A phenylalanine near the end of a helix dominated this site on a DUF47 family protein from Pyrodictiaceae. All three heavy-chain CDR loops of the starting antibody Fv gathered around it, joined by the light chain's CDR-L3.

Target sequence: MVVVIDRSSLAKMLASLSAAIARIKRLERRCRLVKTEDCKDLRHIELVLERLKLRLETIAFIGFNIHPLLVETKSMLLEARKLLGEIGDPYIAALLVELGNEVEKLLVEMKVWEI

Starting Fv: VH: EVQLVQSGAEVKEPGSSVKVSCKASGGTFSKYAISWVRQAPGQGLEWMGVIFLKLGLANYAQKFQGRVTITADESTTTVYMELSSLRSDDTALYYCARRYFDFTDPDSLSQYLDPWGQGTLVTVSS VL: AIRMTQSPSSLSASVGDRVTITCRASQSISKYLNWYQQKPGKAPKVLIYGASKLQSGVPSRFSGSGSGTDFTLTISRLQPEDFATYYCQQGLIALLSFGGGTKVEIK

Predicted starting complex, target first:
Amino acid sequence: MVVVIDRSSLAKMLASLSAAIARIKRLERRCRLVKTEDCKDLRHIELVLERLKLRLETIAFIGFNIHPLLVETKSMLLEARKLLGEIGDPYIAALLVELGNEVEKLLVEMKVWEI
Amino acid sequence: EVQLVQSGAEVKEPGSSVKVSCKASGGTFSKYAISWVRQAPGQGLEWMGVIFLKLGLANYAQKFQGRVTITADESTTTVYMELSSLRSDDTALYYCARRYFDFTDPDSLSQYLDPWGQGTLVTVSS
Amino acid sequence: AIRMTQSPSSLSASVGDRVTITCRASQSISKYLNWYQQKPGKAPKVLIYGASKLQSGVPSRFSGSGSGTDFTLTISRLQPEDFATYYCQQGLIALLSFGGGTKVEIK
């Protein structure tokens, strides 16, 4: 039996993540112009957010056997939060909290359906 | 407008392999998800598998797992389906079709197939 | 895999009739159900997606309903061009599956 995922929730998470990636790219561009800051951390978090976006798109597309993918997503969110602590961007911090909450909600829902 | 054009009909011996091509035009090829569906004479539609270049994945129906391989060539915007160890009951019309899947539009997440290629008849002689 | 059971396998109808075709999934698929029309010698064409959404260019006499496991395609006034085979297809998971088809024939 396959758990039915709320695709509206996934679509919202993907839209928010796309906006965050666009924001990081703008900050990265500005950082390079100023040259007084370490821009490599911005590039690093951009790459992690891109990987996270691809993982969520995979979950939405596949729709089955997604528990391991959700566990990996949770791990990727932890990595992203660690990197963000070095940058201090409040918009992306709030997004990562929201994404973490949604991933946990899906993991709880999977337990309910599979019991 | 997206269009899918398939390679021509093939006649194959049992035990051999066939590789059918599906050339895409229009849109952005790297964002395509392409499914393969076959239809034996007088029978219904049978889904075989999908490739999604953006996600770097391919999934196959259990019936074909181990015999089917779906690949893509971005430089020629062409998707290939190879079916090995052919048998007479593999005789069918093979279609490629784009899997429509828009992550920003929840209504389109029903993963319907549009457009379809014209079909490629593969005949496995006995 | 999610099995799709379609009924009837065939039916005979006259122009102007209301035609109803049903599709049942082996588990809930929410609204992730699509309907296709296939005419002889041609590739299938999507009519309805997401259980009830009409594809662009499809006549309004076609409608779809249902959610969960039971779905219905209705043609309110059958036209000569509607004699074809109809398929349902689940889109909940990447491993797609089709119903067995319903052939609509002229009586």

That residue, target Phe61, lay just before a loop bearing Phe64, and the site extended to the target's N-terminal region around Arg7. Numbering here is sequential along each chain and follows no antibody scheme. All structures and binding outcomes were computed predictions, not measurements.

## Heavy-chain Phe101Val

Predicted affinity fell sharply with heavy-chain Phe101Val, in CDR-H3. The original ring had rested against target Phe61, and the candidate could not be placed reliably. A short, branched valine probably could not replace that aromatic contact. The starting design remained the template, meaning the best design so far.

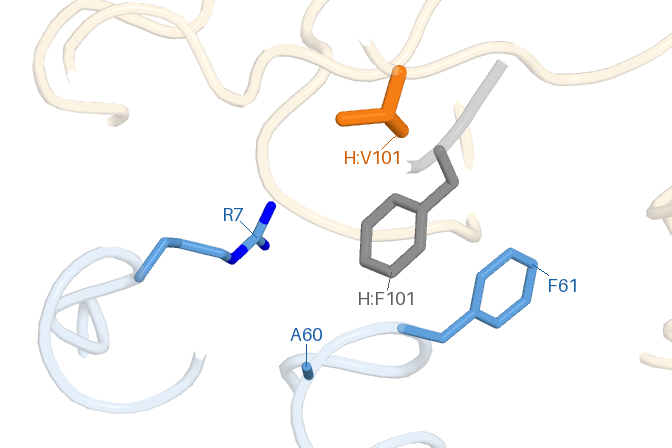
Heavy-chain Phe101Val laid onto the template's pose, with the old side chain gray, the new one orange, and target Arg7, Ala60 and Phe61 blue. Here and below, any dashes link polar atoms that lie close in one sampled model; some don't hold up in repeat predictions, and the text doesn't count them.

## Heavy-chain Phe101Leu

At the same position, heavy-chain Phe101Leu gave a much poorer predicted binder, again without a dependable pose. Leucine is larger than valine and also hydrophobic, which suggested that the contact with target Phe61 needed a ring's reach or flat face.

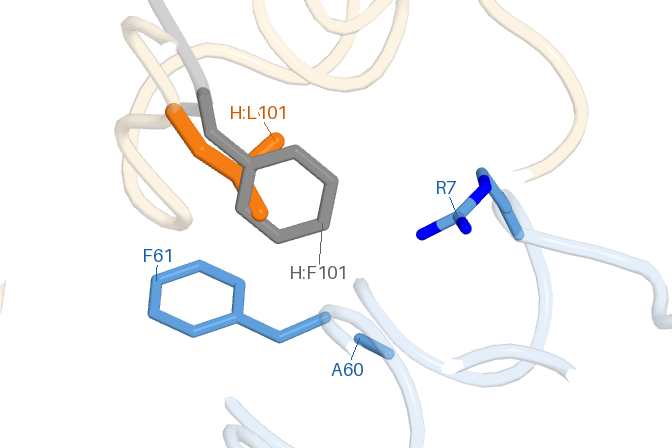
Heavy-chain Phe101Leu with target Arg7, Ala60 and Phe61.

## Light-chain Leu92Gln

Light-chain Leu92Gln, in CDR-L3, lowered predicted affinity greatly. The leucine had touched target Val2 and Val4 while its backbone hydrogen-bonded to target Arg7. No trustworthy arrangement emerged for glutamine, whose polar amide was probably a poor partner for the valines.

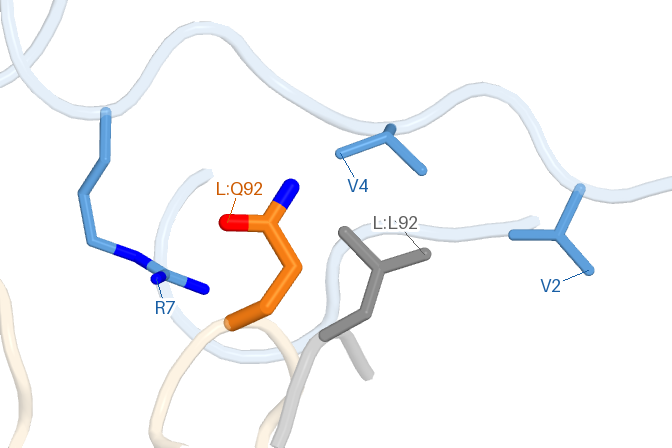
Light-chain Leu92Gln with target Val2, Val4 and Arg7.

## Heavy-chain Phe52Arg

The candidate carrying heavy-chain Phe52Arg, in CDR-H2, was a poorer predicted binder. Arginine kept the contact with target Phe61 and added a salt bridge to target Glu57, but heavy-chain Leu55 lost its packing against both. The new charge pair apparently did not repay the disturbed nonpolar packing.

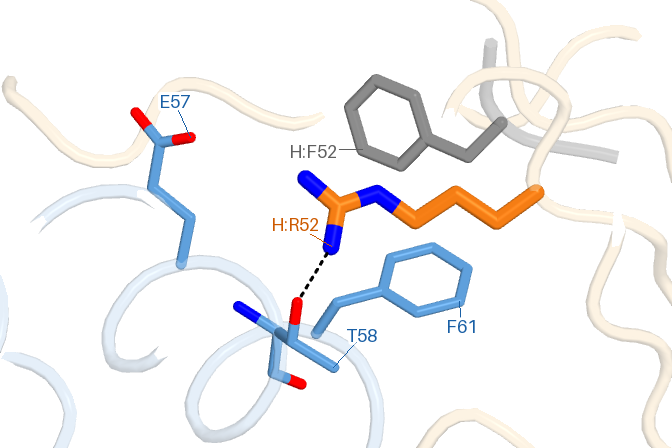
Heavy-chain Phe52Arg with target Glu57, Thr58 and Phe61.

## Heavy-chain Ala33Leu

With heavy-chain Ala33Leu, in CDR-H1, predicted affinity dropped steeply. Alanine's methyl group had sat against target Phe61, perhaps leaving no room for more bulk, although the candidate's pose was too uncertain to show a clash.

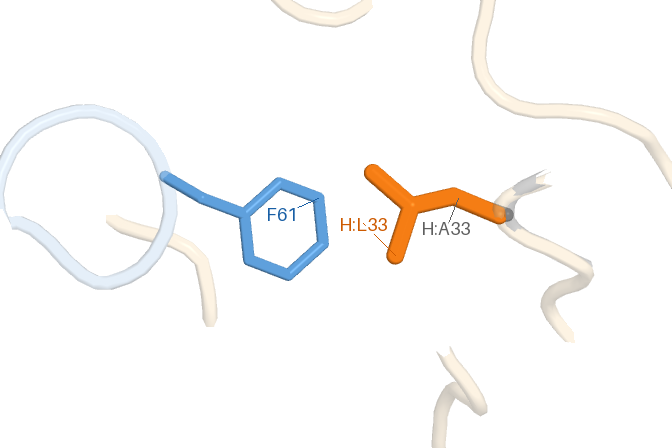
Heavy-chain Ala33Leu laid onto the template's pose, with target Phe61.

## Light-chain Gly91Ala

Predicted affinity rose with light-chain Gly91Ala, in CDR-L3. Glycine had only grazed target Arg7, whereas alanine hydrogen-bonded to it through the backbone. Alanine allows fewer backbone conformations, so it may have steadied the loop in a suitable shape. This candidate became the template.

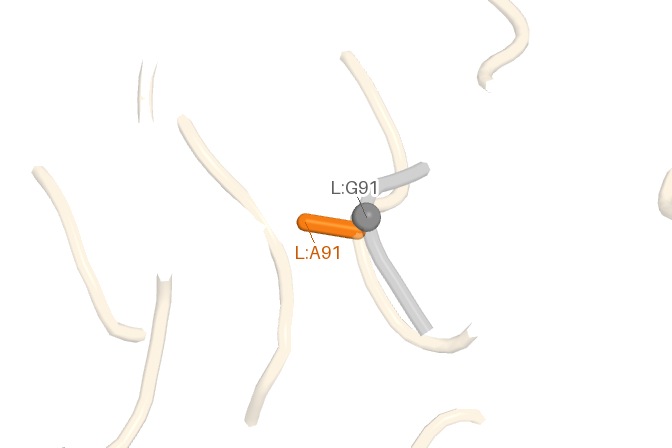
Light-chain Gly91Ala, with no target residue near enough to be drawn.

## Heavy-chain Leu55Trp

Heavy-chain Leu55Trp, in CDR-H2, produced a far poorer predicted binder. In the template, leucine lay along the target helix against Glu57, Thr58 and Phe61. The candidate had no convincing placement, possibly because the broad indole ring could not fit there.

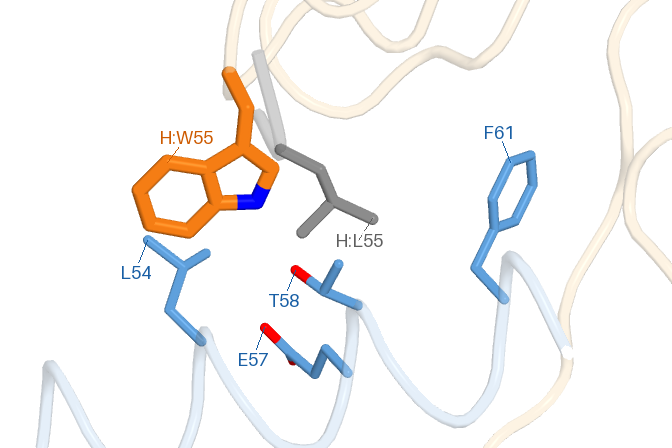
Heavy-chain Leu55Trp laid onto the template's pose, with target Leu54, Glu57, Thr58 and Phe61.

## Light-chain Leu95Gly

The CDR-L3 substitution light-chain Leu95Gly caused a large fall in predicted affinity and left the complex poorly defined. Leucine had leaned on target Phe64. Glycine offered no side chain for that contact and may also have loosened the loop.

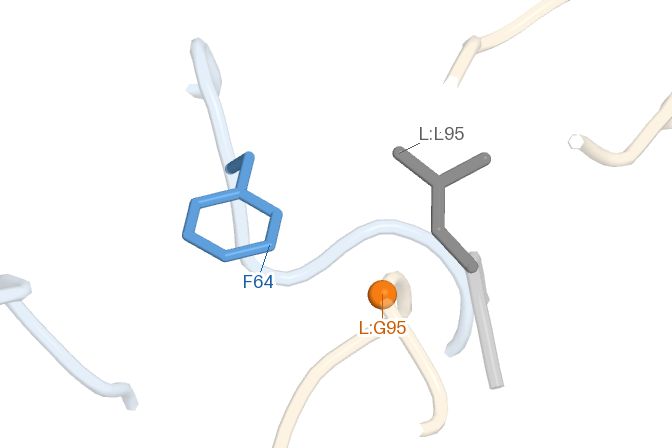
Light-chain Leu95Gly with target Phe64.

## Light-chain Ala94Ser

Light-chain Ala94Ser, also in CDR-L3, left predicted affinity essentially unchanged. Like alanine, serine touched target Phe61 and Ile62 and made a backbone-to-backbone hydrogen bond with the latter. The added hydroxyl seemed tolerated but brought no evident benefit, and the template kept alanine.

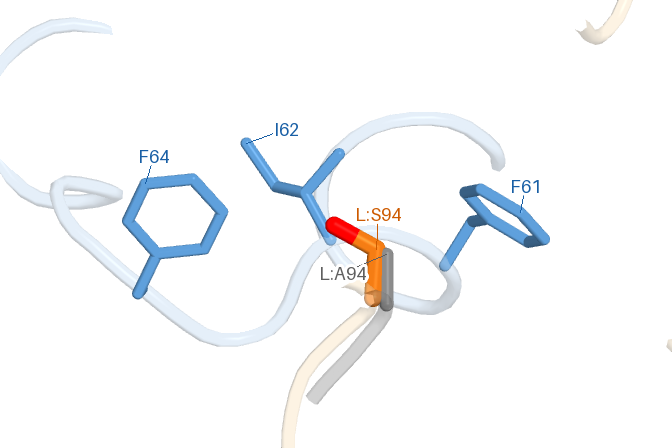
Light-chain Ala94Ser with target Phe61, Ile62 and Phe64.

## Heavy-chain Ser108Leu

Heavy-chain Ser108Leu, in CDR-H3, made a better predicted binder. Serine had lacked any consistent contact, but leucine reached target Arg7, Leu10 and Ala11, and heavy-chain Phe103 gained packing against target Phe61. Backbone hydrogen bonds to target Arg7 from heavy-chain Leu109 and light-chain Ala91 disappeared, so covering this largely nonpolar stretch of helix apparently outweighed their loss. The substitution joined light-chain Gly91Ala in the template.

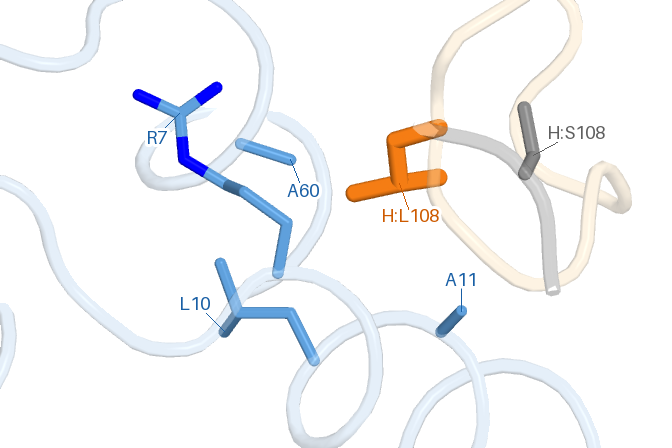
Heavy-chain Ser108Leu with target Arg7, Leu10, Ala11 and Ala60.

## Heavy-chain Phe103Leu

With heavy-chain Phe103Leu, in CDR-H3, predicted affinity fell heavily. Phenylalanine had spanned target Leu14, Glu57, Ala60 and Phe61, while leucine retained only Glu57 and Phe61. Heavy-chain Ala33 and Val50 also lost touch with target Phe61, and heavy-chain Leu55 traded target Glu57 for Thr58. A new hydrogen bond from heavy-chain Arg99 to the backbone of target Phe61 evidently could not compensate.

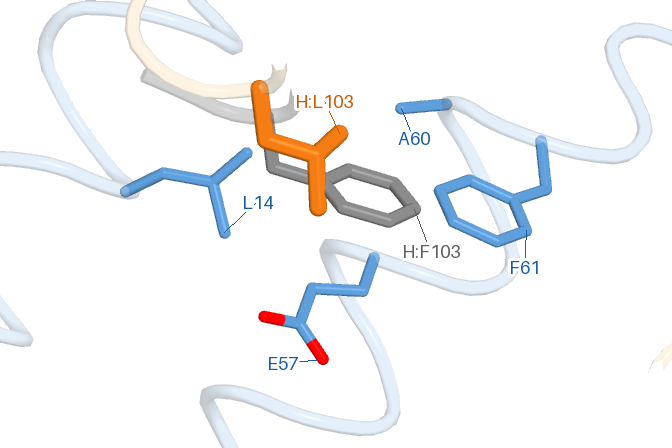
Heavy-chain Phe103Leu with target Leu14, Glu57, Ala60 and Phe61.

## Light-chain Leu92Tyr

The light-chain Leu92Tyr candidate was a much poorer predicted binder, and its position on the target was unresolved. The template's leucine contacted target Val4 and held its backbone hydrogen bond to target Arg7. Tyrosine may have been too bulky for that arrangement.

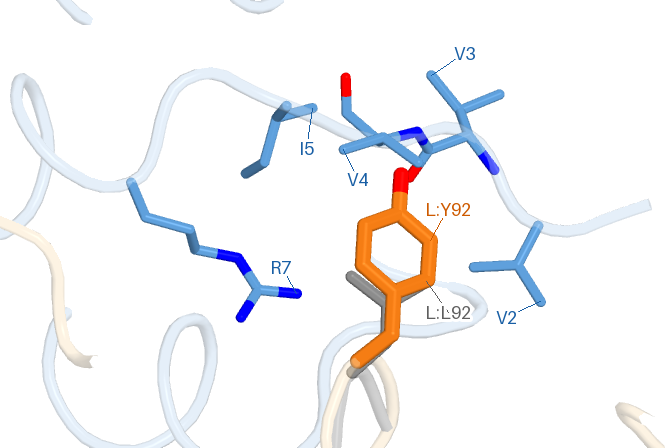
Light-chain Leu92Tyr laid onto the template's pose, with target Val2, Val3, Val4, Ile5 and Arg7.

## Light-chain Leu95Tyr

Light-chain Leu95Tyr reduced predicted affinity, though less severely than glycine had. Tyrosine met target Phe64 just as leucine did, so the contacts did not explain the decline.

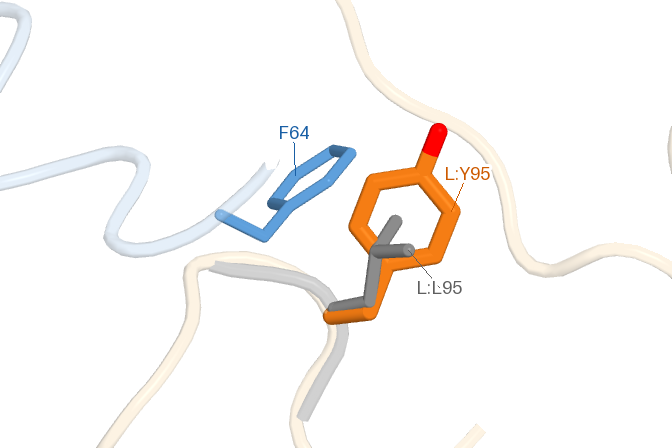
Light-chain Leu95Tyr with target Phe64.

## Heavy-chain Phe101Gly

Heavy-chain Phe101Gly sent predicted affinity far below the template's. It removed a ring that now touched both target Ala60 and Phe61, and no credible complex resulted. Together with valine and leucine, glycine pointed to a need for the aromatic side chain here.

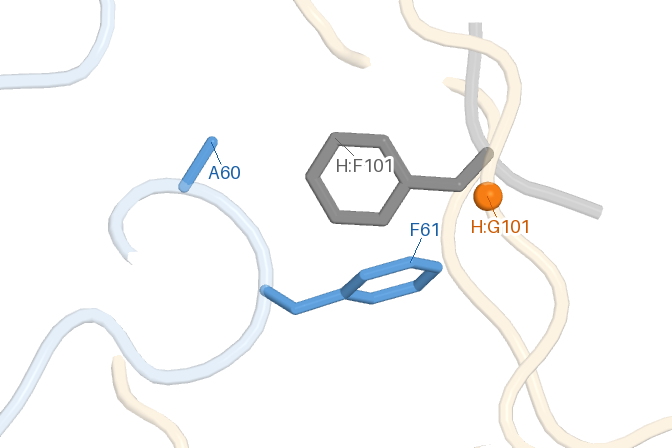
Heavy-chain Phe101Gly with target Ala60 and Phe61.

## Light-chain Leu92Thr

Light-chain Leu92Thr yielded a poorer predicted binder. Threonine preserved the contact with target Val4 and the backbone bond to target Arg7, so the cost may have arisen elsewhere. Although heavy-chain Leu55 gained target Leu54 and Thr58, heavy-chain Phe103 lost target Ala60 and Phe61, and heavy-chain Arg99 came near the like charge of target Arg7.

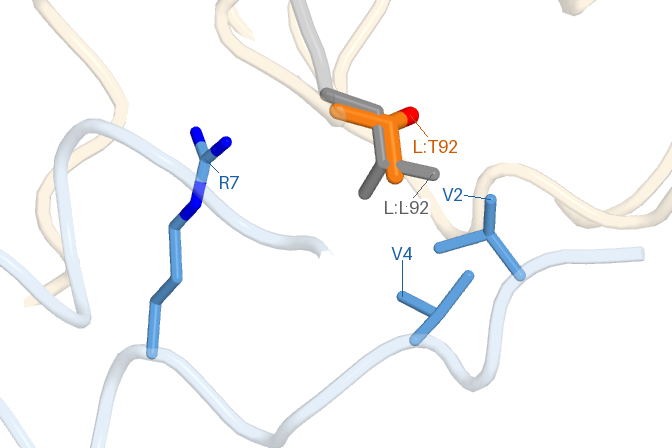
Light-chain Leu92Thr with target Val2, Val4 and Arg7.

## What the predictions favored

The best design overall combined light-chain Gly91Ala with heavy-chain Ser108Leu. It was a far better predicted binder than the start, with moderate confidence in its modelled interface.

Final Fv: VH: EVQLVQSGAEVKEPGSSVKVSCKASGGTFSKYAISWVRQAPGQGLEWMGVIFLKLGLANYAQKFQGRVTITADESTTTVYMELSSLRSDDTALYYCARRYFDFTDPDLLSQYLDPWGQGTLVTVSS VL: AIRMTQSPSSLSASVGDRVTITCRASQSISKYLNWYQQKPGKAPKVLIYGASKLQSGVPSRFSGSGSGTDFTLTISRLQPEDFATYYCQQALIALLSFGGGTKVEIK

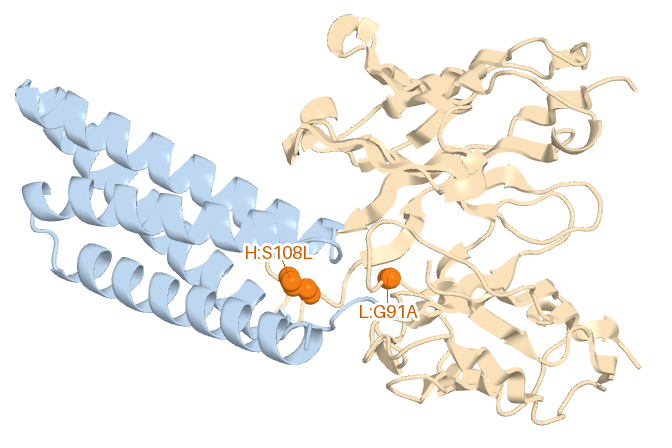
The whole final complex, with the target pale blue, the binder pale orange, and light-chain Ala91 and heavy-chain Leu108 as orange spheres.

The predictions favored a close, largely hydrophobic enclosure for target Phe61: phenylalanines at heavy-chain positions 52, 101 and 103, a small alanine at 33 and leucine at 55. Leucine at heavy-chain 108 extended the interface onto target Leu10 and Ala11. On the light chain, they favored alanine over glycine at 91, leucine at 92 against target Val4, and leucine at 95 against target Phe64, while 94 accepted alanine or serine.

The changes to avoid, by these predictions, were shrinking the CDR-H3 rings, enlarging heavy-chain 33 or 55, and giving light-chain 92 or 95 the polar, bulkier or smaller residues tried there. A new salt bridge or hydrogen bond did not rescue candidates that lost packing around target Phe61.